# Mutating an antibody Fv against a pyridoxamine 5'-phosphate oxidase family protein

An aspartate sat on a short helix of the target, and in the starting model both antibody chains reached toward it. Beside it ran a strand bearing a glutamate, with leucines and a proline nearby. The target was a pyridoxamine 5'-phosphate oxidase family protein from Kribbella qitaiheensis, possibly a single domain of it. Every complex was modeled, and every binding outcome was a prediction drawn from those models.

The target sequence: MRPRSPEVRKQDVLKRLDEDVDAWVSTSSADGTPYLMPLSFLWDGETLLFSTAASNPTSLNLQSNGLAHVALDHTRDVVIFSATAETLHVDDLPPGAADTFALKTGFDPRRATALYLYFRLTPTTLQSWQEANELPGRTLMKNNTWLV

The starting Fv: VH: QVQLQQSDAELVKPGASVKISCKASGYISTFRSIHWAKQKPEQGLEWIGYIDPRYDYTKYNEKFKGKATLTADKSSSTAYMQLNSLTSEDSAVYFCKRQNYDHWGQGTTLTVSS VL: DIQMTQSPASLSVSVGETVTITCRASENIDNLLAWYQQKQGKSPQLLVYAASRLYDGVPSRFSGSGSGTQYSLKINSLQSEDFGSYYCQHDYSSVRTFGGGTRLEIK

This is the structural model for those sequences.
């Protein structure tokens, strides 16, 4: 079978960002210690909004350096990307964003007993492929710009 | 490395307006929320407000509402602060800072003199 | 708005001494507090975030502590390069007020 065109791959990625509820989020401490956690997210067409407790390692790592690598599910239908993160308090969000997050993810961080922060992740380099015949051309985004 | 480059020092007359710029550049050029602070000579820091350039969403310290107006140009990764109806009390160094902890501009000195 | 009361306003100390600067918030800020150092004529530099986390590259003689409304910055064995001004700032809500500052002078 022929590999999917870059345009089809981009549309498949955007569909998954709209529909998937969870993604794997990799972060690191200042000394380089990696940490991996599944988190729920909201895609807004350009960024992903995540939330976790302010004291959790993901939060502390993102507060320190704002760097993440994200993987969607399915290691045979790969979507992975690097991202930069902005740490936000709930009242930094525009009106309605916290409600939309809660509706999409099924979890409302505002109701948690511990303080939760929000993290707005902006993809910088994104890759997508299914089989080895899609390894050429797998980079769909570079420097926060779609190549398609 | 992310850098925030502010516009040059300004010398202006009372009653005028000034617009100070803050341009983000570097390896990761994703434009984030930009905060502004004021520091009068030999005095402490005062937080003015921030702008979230994705939504053109602003929050202000109440003391600066009507004095400062924050805007941003996402395409050039530049935030702006306009200060209106200038008086000698507005003479200060103004800093921009990217959201979160680690990136400050170099400061812009504003001198308001008759 | 959350008010940040920082003390002392100034200190005159000798190299080698231990210094503690305090910051009191008018309400709980859930450890969302940063400490900055500012040298004469320079921009502030981050020392501590999240109340107790040392920013990368900051010497271990600096430490932050506290919770709720009460926070401290400690400098062990003060060095000559540590003089300058110190500020706390909360990051708990959108209006992110600073403490009044502490000027640290070498005696």
């Amino acid at each position: 079978m022929r590999p999917r065109s870059p345009e089809v791959r981009k549309q498949d990625v955007l569909k998954r960002l709209d529909e998937d509820v969870d993604a794997w989020v990799s972060t690191s401490s200042a000394d380089g210690t990696p940490y991996l956690m599944p988190l729920s997210f909201l895609w807004d067409g350009e960024t992903l909004l995540f939330s976790t407790a302010a004291s959790n390692p993901t939060s502390l790592n993102l507060q320190s350096n704002g760097l993440a690598h994200v993987a969607l599910d399915h290691t045979r239908d790969v979507v992975i990307f690097s991202a930069t993160a902005e740490t936000l308090h709930v009242d930094d969000l525009p009106p309605g964003a916290a409600d939309t997050f809660a509706l999409k993810t099924g979890f409302d961080p505002r109701r948690a007993t511990a303080l939760y922060l929000y993290f707005r992740l902006t993809p910088t380099t994104l890759q997508s492929w299914q089989e080895a015949n899609e390894l050429p051309g797998r980079t769909l985004m570079k420097n926060n710009t779609w190549l398609v | 490395q992310v850098q925030l480059q502010q516009s040059d020092a300004e010398l202006v007359k009372p009653g005028a307006s000034v617009k100070i710029s803050c341009k983000a550049s570097g390896y990761i050029s994703t434009f984030r929320s930009i905060h502004w602070a004021k520091q009068k000579p030999e005095q402490g820091l005062e937080w003015i407000g921030y702008i979230d350039p994705r939504y053109d969403y602003t929050k202000y310290n109440e003391k600066f509402k009507g004095k400062a107006t924050l805007t941003a140009d996402k395409s050039s990764s530049t935030a702006y602060m306009q200060l209106n109806s200038l008086t000698s009390e507005d003479s200060a160094v103004y800093f921009c800072k990217r959201q979160n902890y680690d990136h400050w501009g170099q400061g812009t000195t504003l001198t308001v003199s008759s | 708005d959350i008010q940040m009361t920082q003390s002392p306003a100034s200190l005159s100390v000798s190299v080698g001494e231990t210094v503690t600067i305090t910051c009191r918030a008018s309400e709980n800020i859930d450890n969302l507090l940063a400490w900055y150092q500012q040298k004469q004529g320079k921009s502030p530099q981050l020392l501590v975030y999240a109340a107790s986390r040392l920013y990368d590259g900051v010497p271990s003689r600096f430490s932050g502590s506290g919770s709720g409304t009460q926070y401290s910055l400690k400098i062990n064995s003060l060095q000559s390069e540590d003089f300058g001004s110190y500020y706390c700032q909360h990051d708990y809500s959108s209006v992110r007020t600073f403490g009044g500052g502490t000027r640290l002078e070498i005696k």

Numbering ran sequentially along each chain. Antibody residues carry VH or VL here, and those without a chain label belong to the target, like that aspartate, Asp92. Each round tested one mutation against the working design, the best up to that point.

## Glutamate in place of VL Tyr49

The first round put glutamate in place of VL Tyr49, and the calculation strongly disfavored it. This framework tyrosine had rested against Gln63 and Ser64 on a target helix. With glutamate, the antibody could not be placed reliably. A small charged group was probably a poor substitute for a broad ring against that neutral surface.

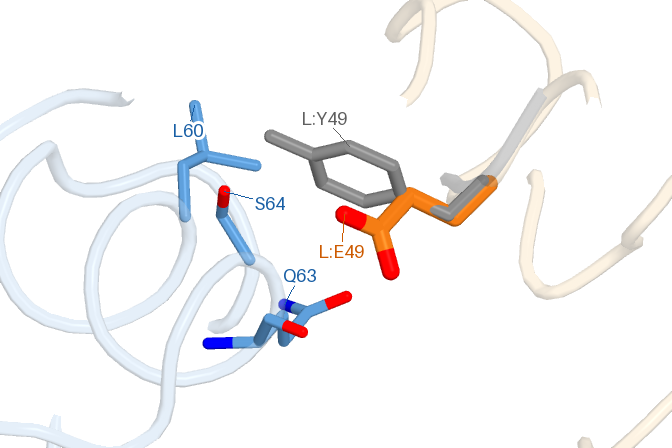
Glutamate in place of VL Tyr49, overlaid on the earlier pose near Leu60, Gln63 and Ser64, with the old side chain gray, the new one orange and target residues blue. The close-ups each come from a single predicted structure, whose polar contacts are dashed; the discussion ignores those that don't recur across predictions.

## Threonine in place of VL Arg96

Threonine in place of VL Arg96, in CDR-L3, was heavily disfavored. The arginine had formed a salt bridge with Asp92, and the mutant yielded no trustworthy pose. Threonine offered neither the reach nor the charge, which suggested that this pairing helped anchor the antibody.

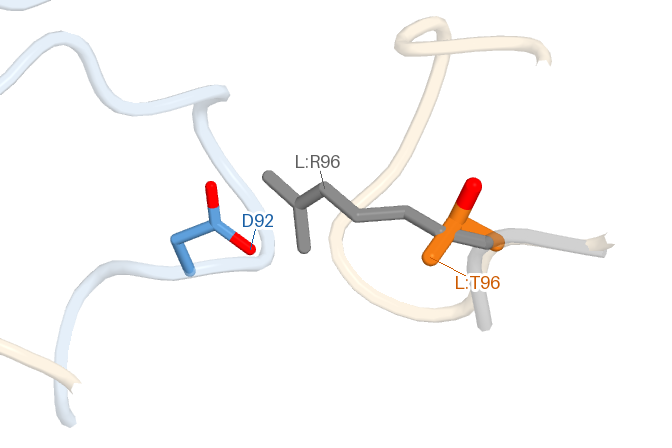
Threonine in place of VL Arg96, overlaid on the earlier pose beside Asp92.

## Valine in place of VL Tyr55

Next came valine in place of VL Tyr55, in CDR-L2, which the calculation disfavored. The tyrosine had only grazed Ser64, and valine made no lasting contact. Elsewhere, VL Ser94 lost hydrogen bonds to Asp92 and the backbone of Asp91. So light a touch hardly explained the result, though the ring may have supported neighboring loops.

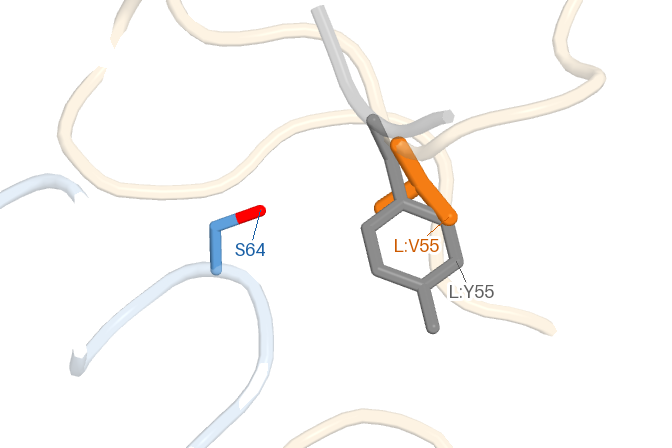
Valine in place of VL Tyr55, near Ser64.

## Arginine in place of VH Gln99

With arginine in place of VH Gln99, in CDR-H3, the calculation showed no preference. Glutamine had leaned on Glu86 and hydrogen-bonded to Asp92 and the Thr87 backbone. Arginine kept the backbone bond and formed a salt bridge with Asp92, while VL Ser94 lost its bond to that aspartate. Perhaps Asp92, already paired with VL Arg96, had little use for more positive charge. The starting Fv remained the working design.

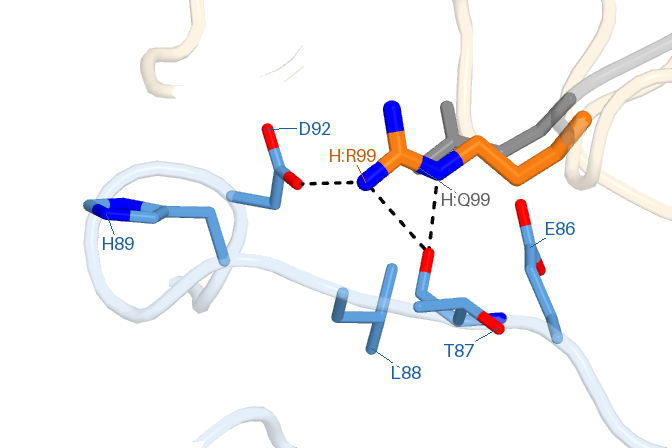
Arginine in place of VH Gln99, among Glu86, Thr87, Leu88, His89 and Asp92.

## Leucine in place of VH Arg54

Leucine in place of VH Arg54, in CDR-H2, was favored by the calculation and entered the working design. The arginine had made salt bridges with Asp44 and Glu46 in a target loop, whereas leucine lay against Arg120. Exposed salt bridges often yield little, because water competes for both partners. Leucine may have done better by covering the hydrocarbon stem of Arg120 without bringing a like charge near it.

VL Ser94 also traded hydrogen bonds for packing on Asp91. That shift had accompanied the disfavored valine too, so it probably decided neither result.

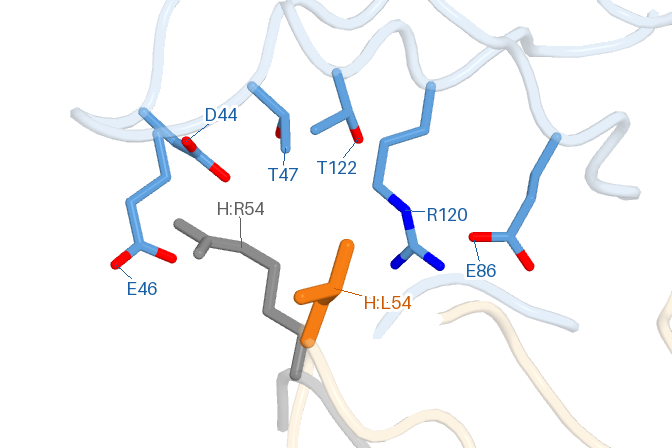
Leucine in place of VH Arg54, with Asp44, Glu46 and Arg120 among the surrounding residues.

## Phenylalanine in place of VL Asp30

Phenylalanine in place of VL Asp30, in CDR-L1, was sharply disfavored. Both side chains touched Leu115, which might have seemed a natural partner for a ring. Farther off, VL Tyr49 gained a hydrogen bond to Ser64, and VL Ser94 came away from Asp91. These contacts did not account for so large a setback.

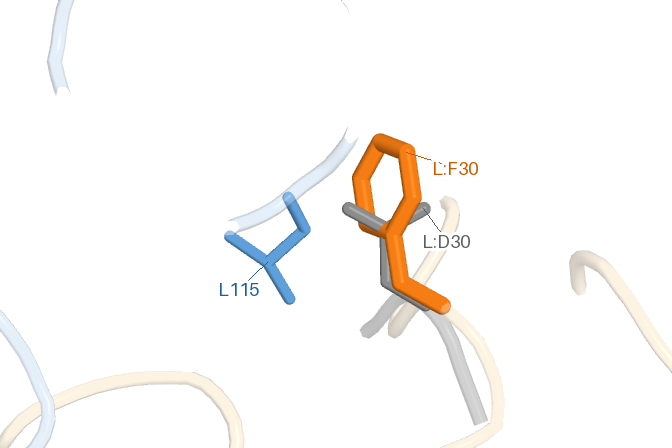
Phenylalanine in place of VL Asp30, beside Leu115.

## Glycine in place of VH Ser33

The following round put glycine in place of VH Ser33, in CDR-H1, and the calculation disfavored it by a wide margin. Serine had held Glu86 through both its backbone and its hydroxyl, and glycine kept only the backbone bond. VH Tyr50 also lost its hydrogen bond to Asp92, although VH Asn100 gained one to Thr87. The likely costs were a carboxylate deprived of a donor and a more flexible loop.

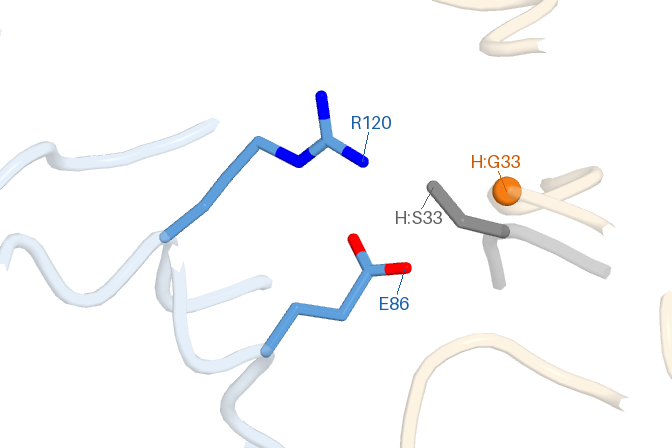
Glycine in place of VH Ser33, near Glu86 and Arg120.

## Leucine in place of VH Tyr55

Leucine in place of VH Tyr55, in CDR-H2, was strongly disfavored. The tyrosine had nestled against Leu93, Pro94 and Arg120, and without it the model found no dependable arrangement. Flat rings pack well on proline and arginine, and a shorter, branched side chain presumably could not span the same patch.

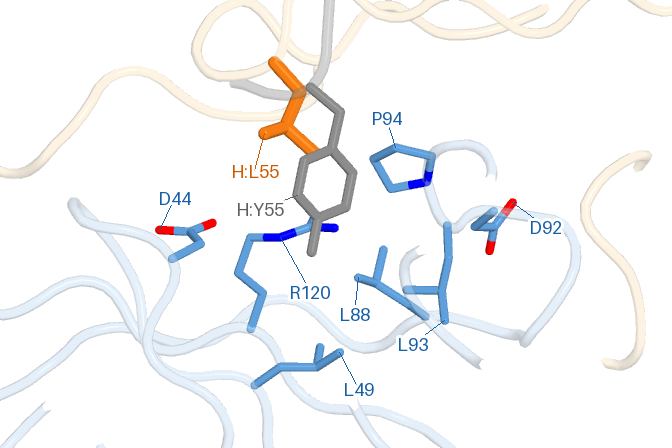
Leucine in place of VH Tyr55, with Leu93, Pro94 and Arg120 among the surrounding residues.

## Glutamate in place of VL Ser94

As for glutamate in place of VL Ser94, in CDR-L3, the calculation heavily disfavored it. Serine had sat against Asp91, whereas the mutant's position on the target was uncertain. Repulsion offered the simplest reading, since the new carboxylate would have faced Asp91 and Asp92.

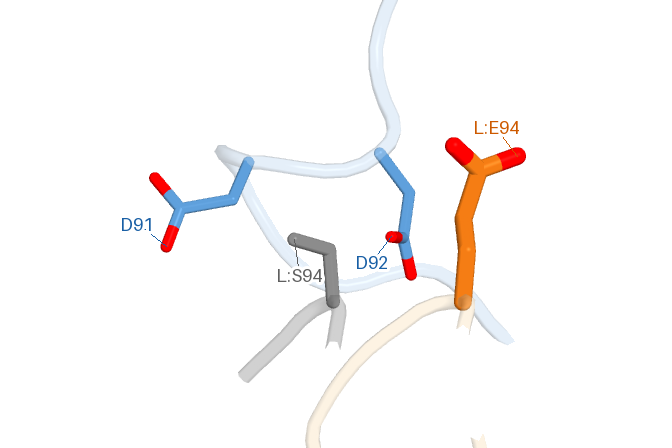
Glutamate in place of VL Ser94, near Asp91 and Asp92.

## Phenylalanine in place of VH Arg32

Phenylalanine in place of VH Arg32, in CDR-H1, was favored and joined VH Leu54 in the working design. Arginine had touched Glu86 and hydrogen-bonded to the Ala85 backbone. The ring instead lay across Thr84 and Glu86, while VH Tyr101 took up bonding to that backbone. Better coverage of the strand apparently outweighed a new, close approach of like charges between VH Asp52 and Glu86.

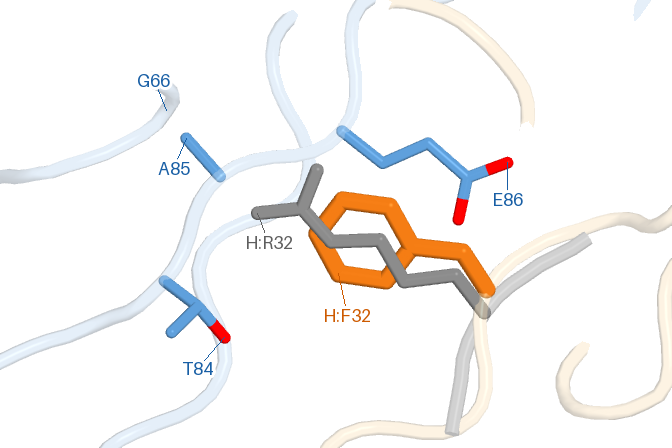
Phenylalanine in place of VH Arg32, beside Gly66, Thr84, Ala85 and Glu86.

## Histidine in place of VH Gln99

Histidine in place of VH Gln99 was neither favored nor disfavored, and glutamine stayed. Histidine preserved the hydrogen bond to the Thr87 backbone and added packing on Glu86 and Leu88, while VH Thr30 lost its bond to Thr84. Glutamine, arginine and histidine all reached that backbone, which may explain their similar standing.

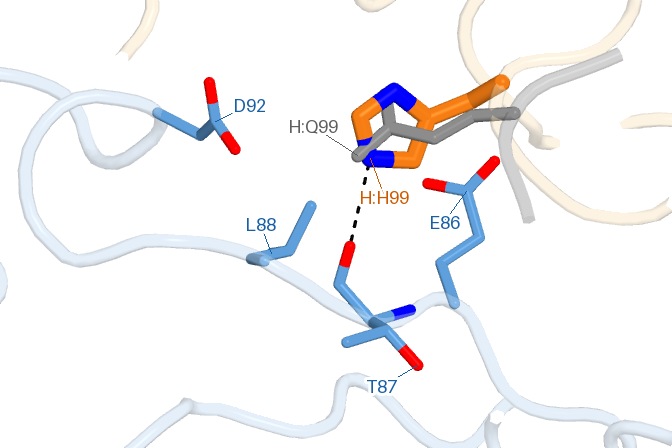
Histidine in place of VH Gln99, among Glu86, Thr87, Leu88 and Asp92.

## Histidine in place of VH Phe31

When the mutation was histidine in place of VH Phe31, in CDR-H1, the calculation disfavored it. Phenylalanine had made no persistent target contact, while histidine bonded to Thr84 and touched Thr122 and Asn144. But VH Thr30 lost its hold on both threonines, and VH Tyr57 left Pro94. Histidine seemed to displace a neighbor, and the phenylalanine may have helped shape the loop.

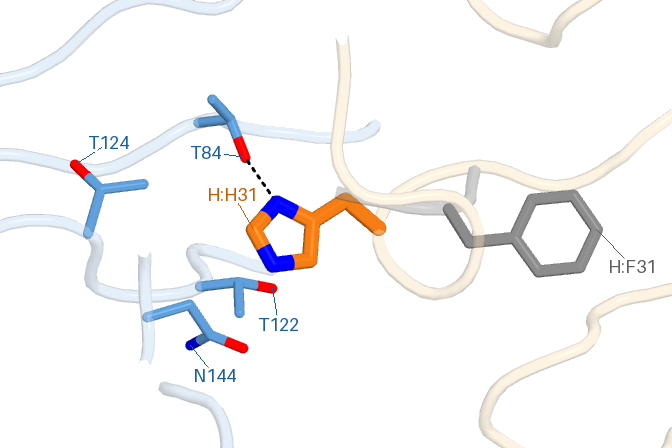
Histidine in place of VH Phe31, near Thr84, Thr122, Thr124 and Asn144.

## Glutamine in place of VL Arg53

Glutamine in place of VL Arg53, in CDR-L2, left the prediction essentially level and was not retained. Both residues rested on Leu60, a contact that presumably needed a side-chain stem more than a charge.

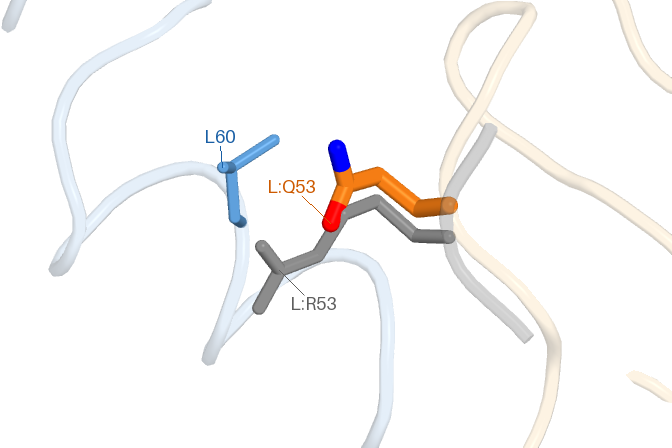
Glutamine in place of VL Arg53, beside Leu60.

## Asparagine in place of VH Tyr57

To asparagine in place of VH Tyr57, in CDR-H2, the calculation was indifferent, and tyrosine stayed. The ring had covered Asp92, Leu93 and Pro94, whereas asparagine merely brushed Asp92. VH Thr30 again lost its bond to Thr84. The contacts left it unclear why so much packing was dispensable.

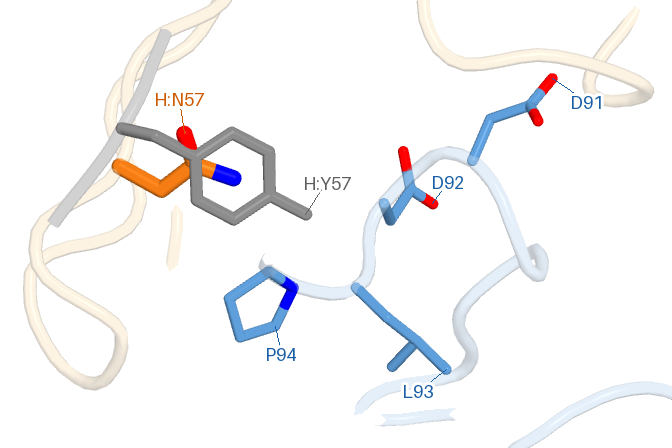
Asparagine in place of VH Tyr57, near Asp91, Asp92, Leu93 and Pro94.

## What the target wanted

The best design carried leucine in place of VH Arg54 and phenylalanine in place of VH Arg32. It had a confidently modeled interface and was strongly favored over the start.

Its sequence: VH: QVQLQQSDAELVKPGASVKISCKASGYISTFFSIHWAKQKPEQGLEWIGYIDPLYDYTKYNEKFKGKATLTADKSSSTAYMQLNSLTSEDSAVYFCKRQNYDHWGQGTTLTVSS VL: DIQMTQSPASLSVSVGETVTITCRASENIDNLLAWYQQKQGKSPQLLVYAASRLYDGVPSRFSGSGSGTQYSLKINSLQSEDFGSYYCQHDYSSVRTFGGGTRLEIK

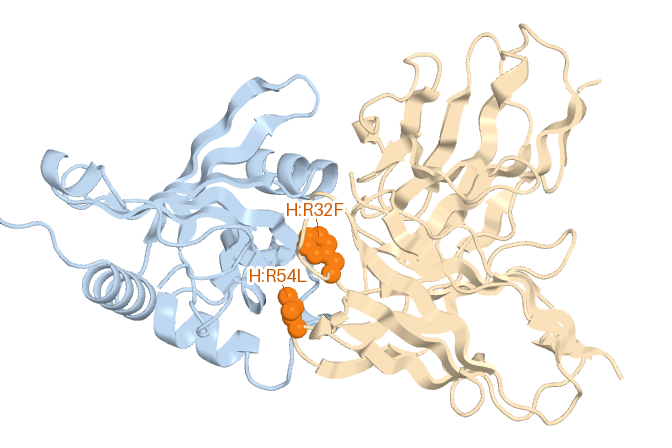
The final complex, with the target pale blue, the antibody pale orange and the mutated side chains as orange spheres.

The predictions favored an interface carried by a positive VL Arg96 at Asp92, the hydroxyl of VH Ser33 at Glu86, and the rings of VL Tyr49 on Gln63 and Ser64 and VH Tyr55 on Pro94 and Arg120. They preferred nonpolar packing to arginine at VH 32, over the strand, and at VH 54, against Arg120. VH 99 accepted different donors to the Thr87 backbone, and VL 53 and VH 57 each tolerated a neutral amide.

The calculation argued against glutamate at VL 49 or VL 94, phenylalanine at VL 30, and replacing VL Tyr55 with valine or VH Phe31 with histidine, however little those two rings touched the target. Overall, it favored keeping the partners of Asp92 and Glu86 and covering the surface around them with well-fitted, uncharged side chains.